# Shaping a minibinder against a transcription elongation factor

The target is a transcription elongation factor from Alphaproteobacteria, or possibly one domain of it.

Target sequence: MRSMSFAVVRELVLPNGRRADVVGLSPSGAIWIVEVKSCVDDFRVDQKWPEYMEFADALFFAVSPQFPQELLPAETGLMLADRYGGEIVREAPEERLAAARRKAMTLRFARAAAFSLQMLADPDIERA

The binder began as a helical miniprotein of 64 residues.

Starting sequence: MAKEKFEELRRLIDEVAERSPGDSGRAEPLNALRAFYAFFAENDDDVEDEDLEEFIRILRSVLS

Computed backbone of the complex, before any changes:
Amino acid sequence: MRSMSFAVVRELVLPNGRRADVVGLSPSGAIWIVEVKSCVDDFRVDQKWPEYMEFADALFFAVSPQFPQELLPAETGLMLADRYGGEIVREAPEERLAAARRKAMTLRFARAAAFSLQMLADPDIERA
Amino acid sequence: MAKEKFEELRRLIDEVAERSPGDSGRAEPLNALRAFYAFFAENDDDVEDEDLEEFIRILRSVLS
Repeated sequence: MRSMSFAVVRELVLPNGRRADVVGLSPSGAIWIVEVKSCVDDFRVDQKWPEYMEFADALFFAVSPQFPQELLPAETGLMLADRYGGEIVREAPEERLAAARRKAMTLRFARAAAFSLQMLADPDIERA
Repeated sequence: MAKEKFEELRRLIDEVAERSPGDSGRAEPLNALRAFYAFFAENDDDVEDEDLEEFIRILRSVLS
């Protein structure tokens, strides 16, 4: 995942209320969403995955090498991932975000990162 | 004005990174804030002052 020079935030809530598994921001400002699917049922119950495309330049599914890849939509990117890393096996078609949407997503990305730092700095907050 | 707050934000990000232990779990969020800074420094400097002030406040609280 990080081997592609993207900075990442995990479990980011999008403006439509959905939670993306991983959102990446590249040095050039590209925004990628990566949705992890652990099994076929995980994918089949998610009939709203196209909604992620509204908030990213590219959408990838990330699956294990054992996942039956032919069941995944052809119009997204595909990554094979295990506990040691990930590899892009199909590039995603890019649908460029409008400037206003890109700005909003980049700010949302940054807020989640700042909040993570705040939570790590105050380990007593969550015990209460 | 926003330019000055951008520079303050960069300094605060760097200071948090300097004070963070290598195993603190802060690398991912720090990297994300650096990417955010780089994007707006290069492409769009009309970020609202309120948003910049929020990030500055959070980073200052992390340092205190």

The site combined a helical stretch of the target, R102 to A121, with strands and loops near its N-terminus. The binder faced it with helices 2 and 3 and the loop between them. All structures and outcomes here were computed, and none was tested experimentally. Each variant was built on the running best and compared with it.

## 1. R26V, P29Y and N31L

Predicted affinity fell with R26V, P29Y and N31L. Binder V26 still touched target L117, Y29 added target L120 to proline's contacts, and L31 settled against target A7. The extra contact does not explain the decline, and the starting design remained the running best.

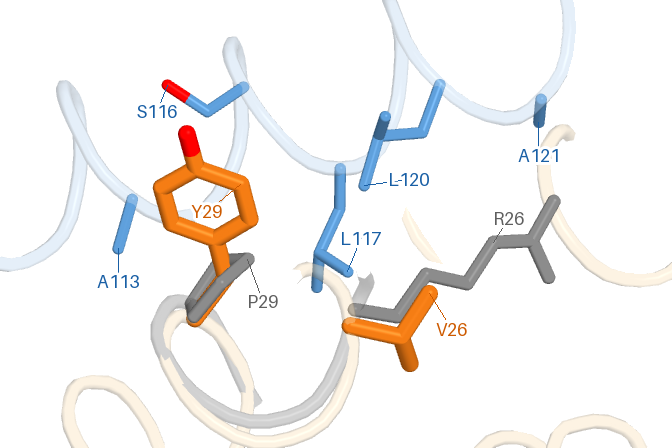
P29Y and R26V near target A113, S116, L117 and L120, with old side chains gray, new ones orange and target residues blue. Each close-up shows one of several predicted models, with close polar atoms joined by dashes; the description keeps to bonds found in a majority of the models.

## 2. F39Y and V47L

F39Y with V47L was computed to be favorable, and both were kept. Binder Y39 retained target G29 and R102 but left T106. In the loop, the longer L47 packed against target L107, which valine had only grazed. Better nonpolar contact may have helped, though neither substitution was tested alone.

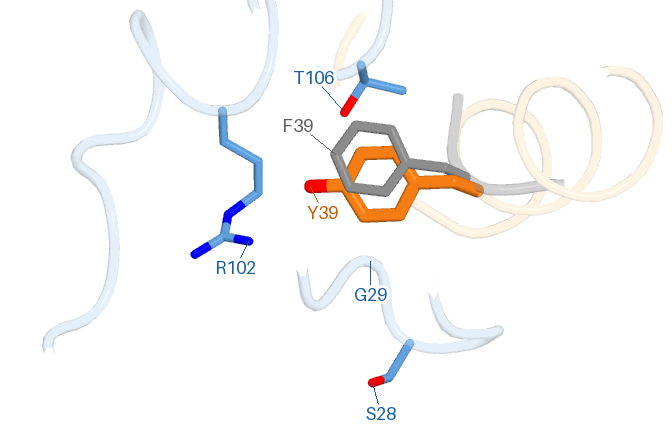
F39Y with target S28, G29, R102 and T106.

## 3. F40H

F40H strengthened the modelled interaction and was carried forward. Phenylalanine had rested against target K103 and T106, whereas histidine hydrogen-bonded to T106. A polar ring probably suited the threonine hydroxyl, enough to outweigh contacts lost elsewhere, including binder L47's packing on target L107.

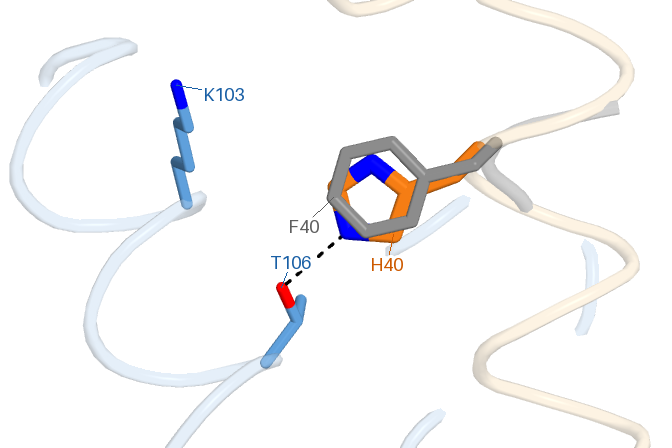
F40H beside target K103 and T106.

## 4. D45I

D45I left predicted affinity about the same and was not kept. Neither side chain at this binder loop position held a steady target contact, which may explain why removing the charge mattered little.

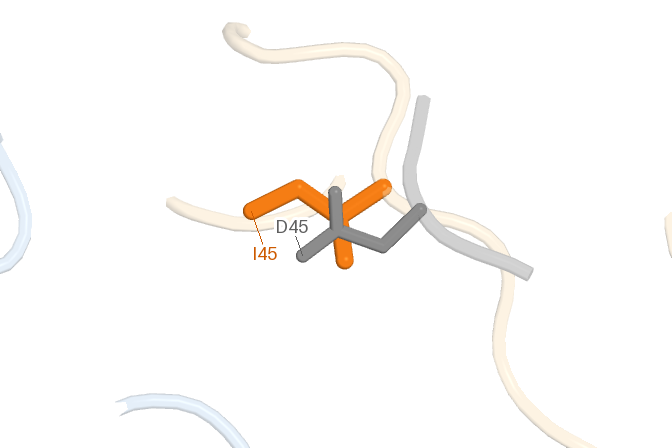
D45I, with no target residue close enough to be drawn.

## 5. P29I and S61G

Predicted binding was weaker with P29I and S61G, so both were dropped. Binder I29 additionally reached target L120, but G61 lost serine's hydrogen bond to target Q118, and binder L30 left target L117. The lost bond, or glycine loosening helix 3, could have contributed.

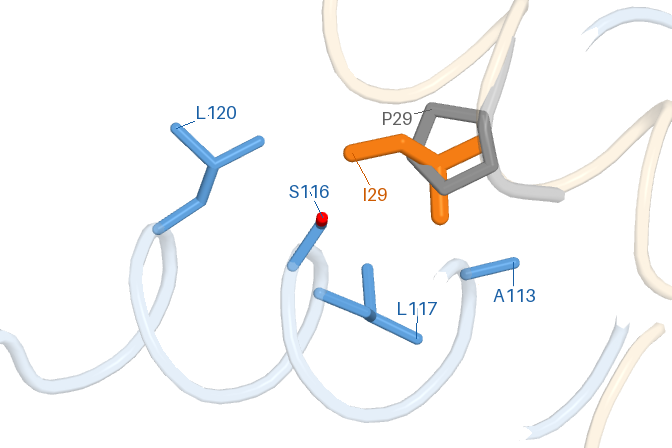
P29I among target A113, S116, L117 and L120.

## 6. V16I

The predicted effect of V16I was neutral, and valine stayed. Neither residue at this helix 1 position steadily touched the target, so the extra methyl group apparently had little to offer.

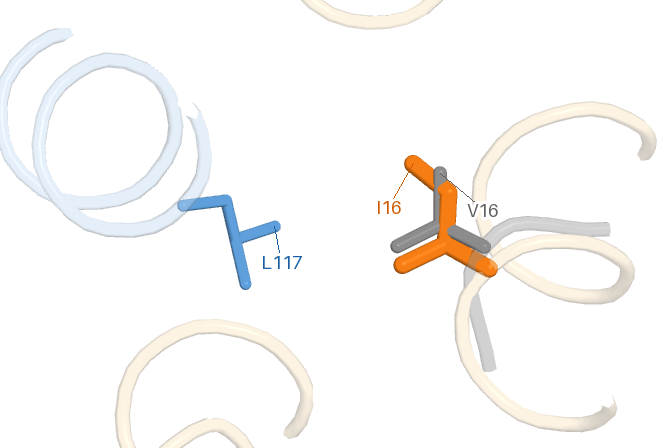
V16I near target L117.

## 7. N31L and F36I

Predicted affinity fell sharply with N31L and F36I, and neither was retained. Binder F36 had lain across target T106, L107 and A110, while isoleucine only brushed A110. Binder H40 also lost its hydrogen bond. L31 again met target A7, but losing the broad aromatic surface was a plausible cause.

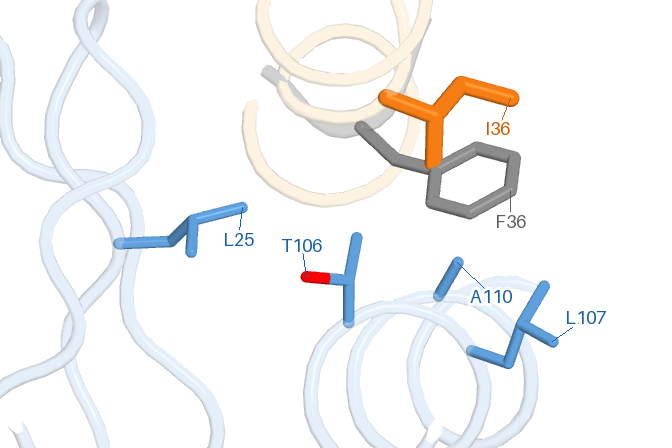
F36I with target L25, T106, L107 and A110.

## 8. L30V and L47V

L30V and L47V together barely changed the modelled interaction and were set aside. Binder V30 reached target L117 as leucine had, and binder V16 joined it there. Position 47 only skimmed the target before and after. Both positions seemed to tolerate a smaller side chain.

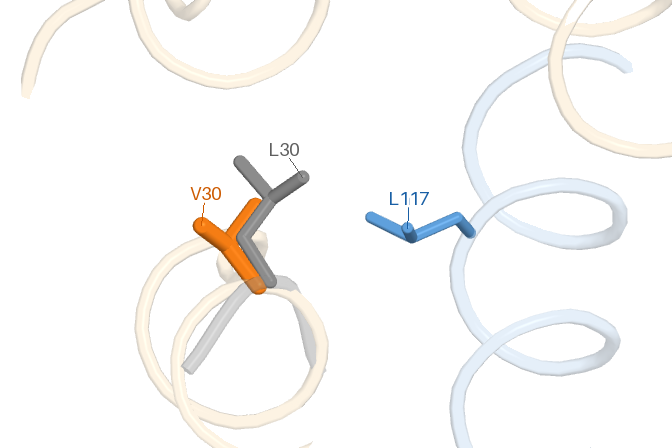
L30V beside target L117.

## 9. F36S and V62W

F36S with V62W was computed to be highly unfavorable and was discarded. The variant could not be placed reliably on the target. Serine may have left a gap at target T106, L107 and A110, or tryptophan may have crowded target L117 and Q118, where valine had sat.

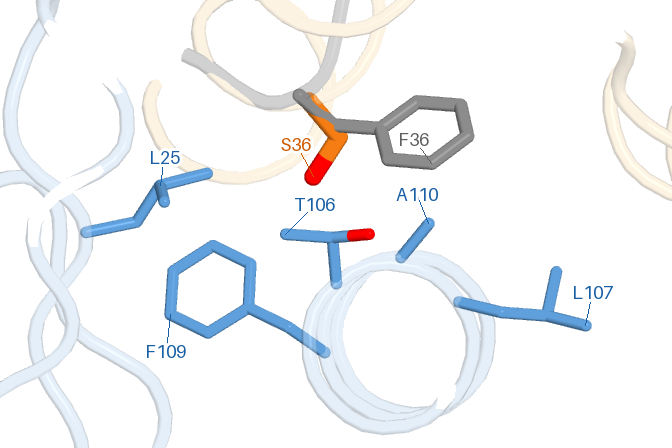
F36S with target L25, T106, L107, F109 and A110.

## 10. E54S and I58L

The modelled interaction became much weaker with E54S and I58L, leaving the running best unchanged. Binder S54, short and uncharged, gave up glutamate's salt bridge to target R111. L58 kept target A114 but lost Q118. Either loss along helix 3 could have mattered.

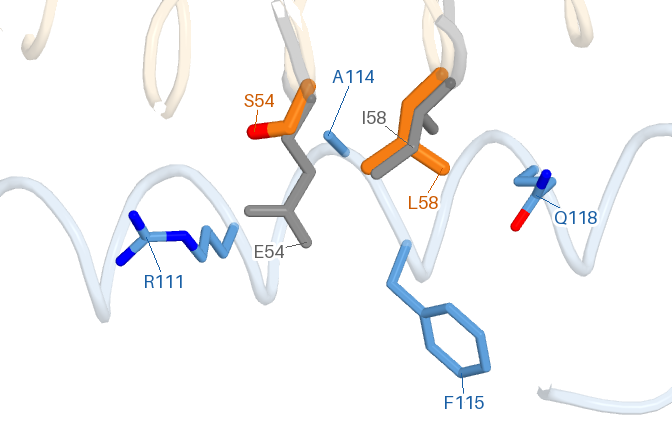
I58L and E54S near target R111, A114, F115 and Q118.

## 11. L30V and N31R

Predicted affinity rose with L30V and N31R, and both entered the running best. Binder V30 stayed on target L117, joined by binder V16. Asparagine had hardly reached target A7, but the long arginine donated a hydrogen bond to the backbone of target F6. Since L30V was part of neutral variant 8, arginine was the likelier contributor, though it was not isolated.

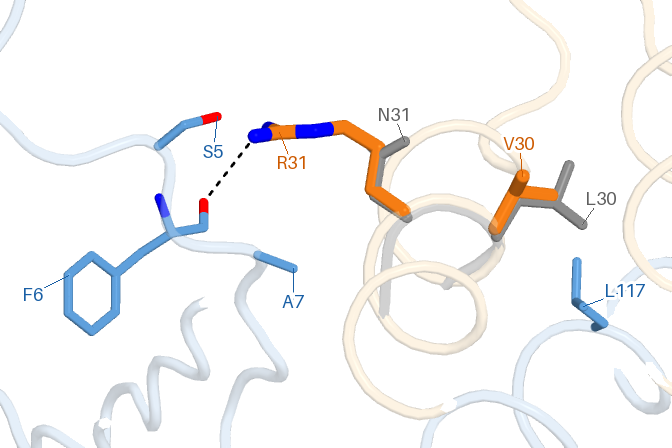
N31R and L30V with target S5, F6, A7 and L117.

## 12. I58P

I58P had a strongly negative predicted effect and was not adopted here. Proline kept target A114 and Q118 but lost F115, and binder D51's salt bridge to target R111 disappeared. Lacking a backbone NH, proline may have shifted helix 3 in a way these surroundings could not accommodate.

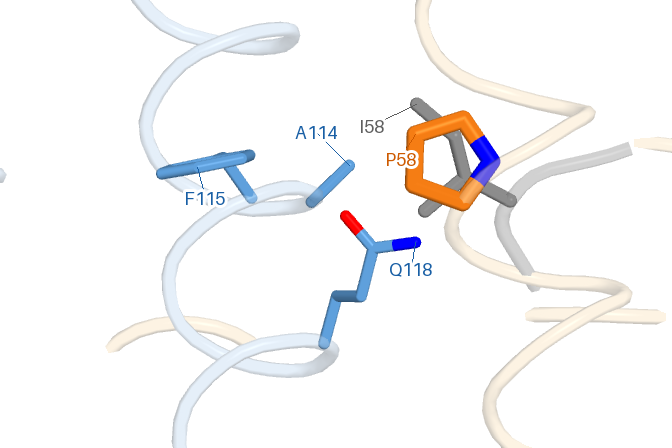
I58P against target A114, F115 and Q118.

## 13. V30I, R31E and F36W

Predicted binding was far weaker with V30I, R31E and F36W, and none was kept. Binder I30 still met target L117, but E31, unable to donate a side-chain hydrogen bond, lost the link to target F6. W36 lost target L107, and binder A35 left target L25, suggesting that the larger ring fitted poorly.

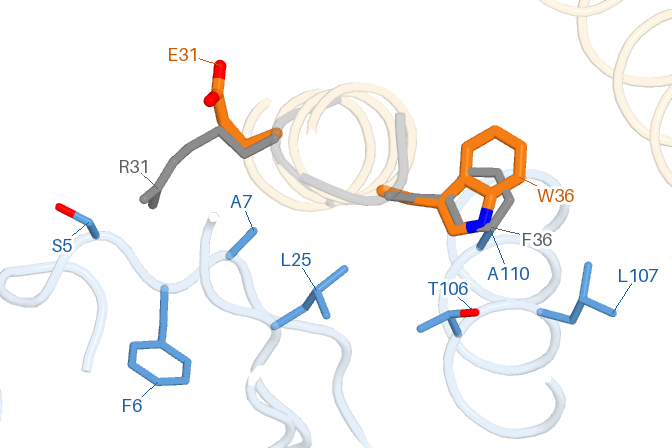
F36W and R31E with target F6, L25, T106, L107 and A110.

## 14. R26A, F55L and I58P

R26A, F55L and I58P together had a positive predicted effect and became the running best. Binder A26 only grazed target L117 and L120. L55 kept target A110 and R111 but released L107, against which binder L47 now packed.

As in variant 12, P58 lost target F115, binder D51 lost its salt bridge, and binder V62 gained target A121. The opposite outcome therefore depended on R26A, F55L or both. Perhaps the smaller residue at 55 let the proline-containing helix settle.

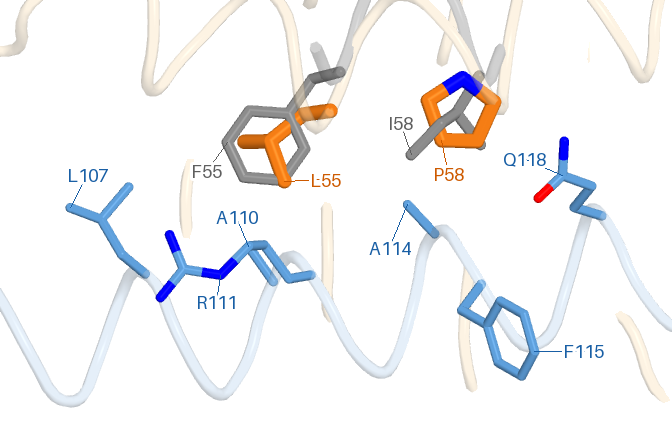
F55L and I58P with target L107, A110, R111, A114, F115 and Q118.

## 15. E54Y

E54Y made little difference to predicted binding, so glutamate stayed. Tyrosine lost the salt bridge to target R111 but still lay against that arginine. Aromatic packing may have compensated, which the small serine in variant 10 could not offer.

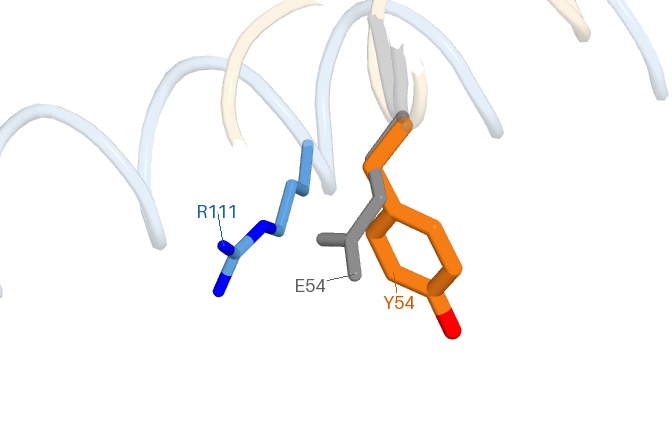
E54Y beside target R111.

## 16. R31M, L33S and Y39D

Predicted affinity dropped steeply with R31M, L33S and Y39D, and all were discarded. No dependable binding arrangement emerged. The substitutions removed arginine's capacity to bond to the backbone of target M4 and F6, leucine's nonpolar cover for target A110, A113 and A114, and the ring against target S28, G29, R102 and T106. Their effects could not be separated.

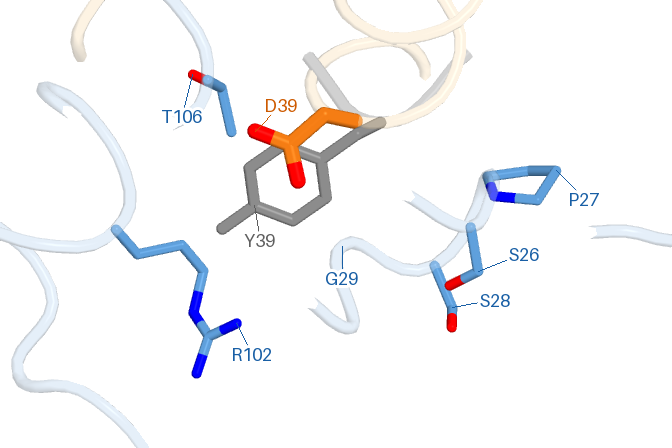
Y39D, with the variant laid onto the earlier design's pose, near target S28, G29, R102 and T106.

## 17. L55H and V62L

L55H with V62L was computed to be very unfavorable and was not kept. Binder H55 retained leucine's contacts and added hydrogen bonds to the backbone of target L107 and R111. However, L62 lost target Q118, and binder E54 stopped packing against target R111. Burying a polar ring may have cost more than its bonds returned, though V62L could also have been responsible.

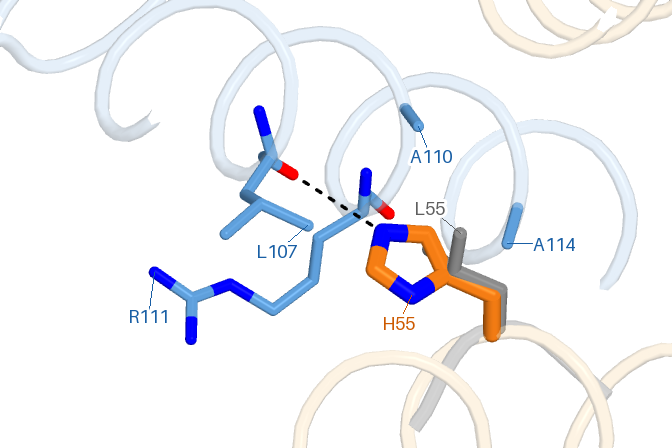
L55H with target L107, A110, R111 and A114.

## What this target wants from a binder

Variant 14 was the best overall, with a confidently modelled interface and much stronger predicted binding than the start. It carried R26A, L30V, N31R, F39Y, F40H, V47L, F55L and I58P.

Final sequence: MAKEKFEELRRLIDEVAERSPGDSGAAEPVRALRAFYAYHAENDDDLEDEDLEELIRPLRSVLS

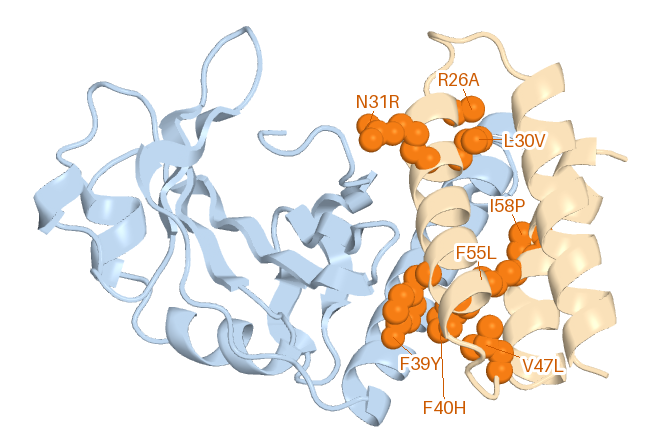
The final complex, with the target pale blue, the binder pale orange and side chains that differ from the start as orange spheres.

The predictions favored a nonpolar binder face along the target helix: F36 over target T106, L107 and A110, L33 over the target's alanines, and P29, V30 and V62 around target L117. Binder L47 and L55 extended this face toward target L107 and A110.

Around it, they favored well-placed polar groups: binder H40 bonding to target T106, R31 reaching the backbone of target M4 and F6, and Y39 lying by target G29 and R102. Binder E28 paired with target R10 but was never varied. Target R111 accepted either glutamate or tyrosine at binder position 54.

The predictions argued against replacing binder F36, P29 or V62, although these were only changed alongside other substitutions. Extra contacts alone did not ensure a predicted gain, and proline at 58 was favored only in company with A26 and L55.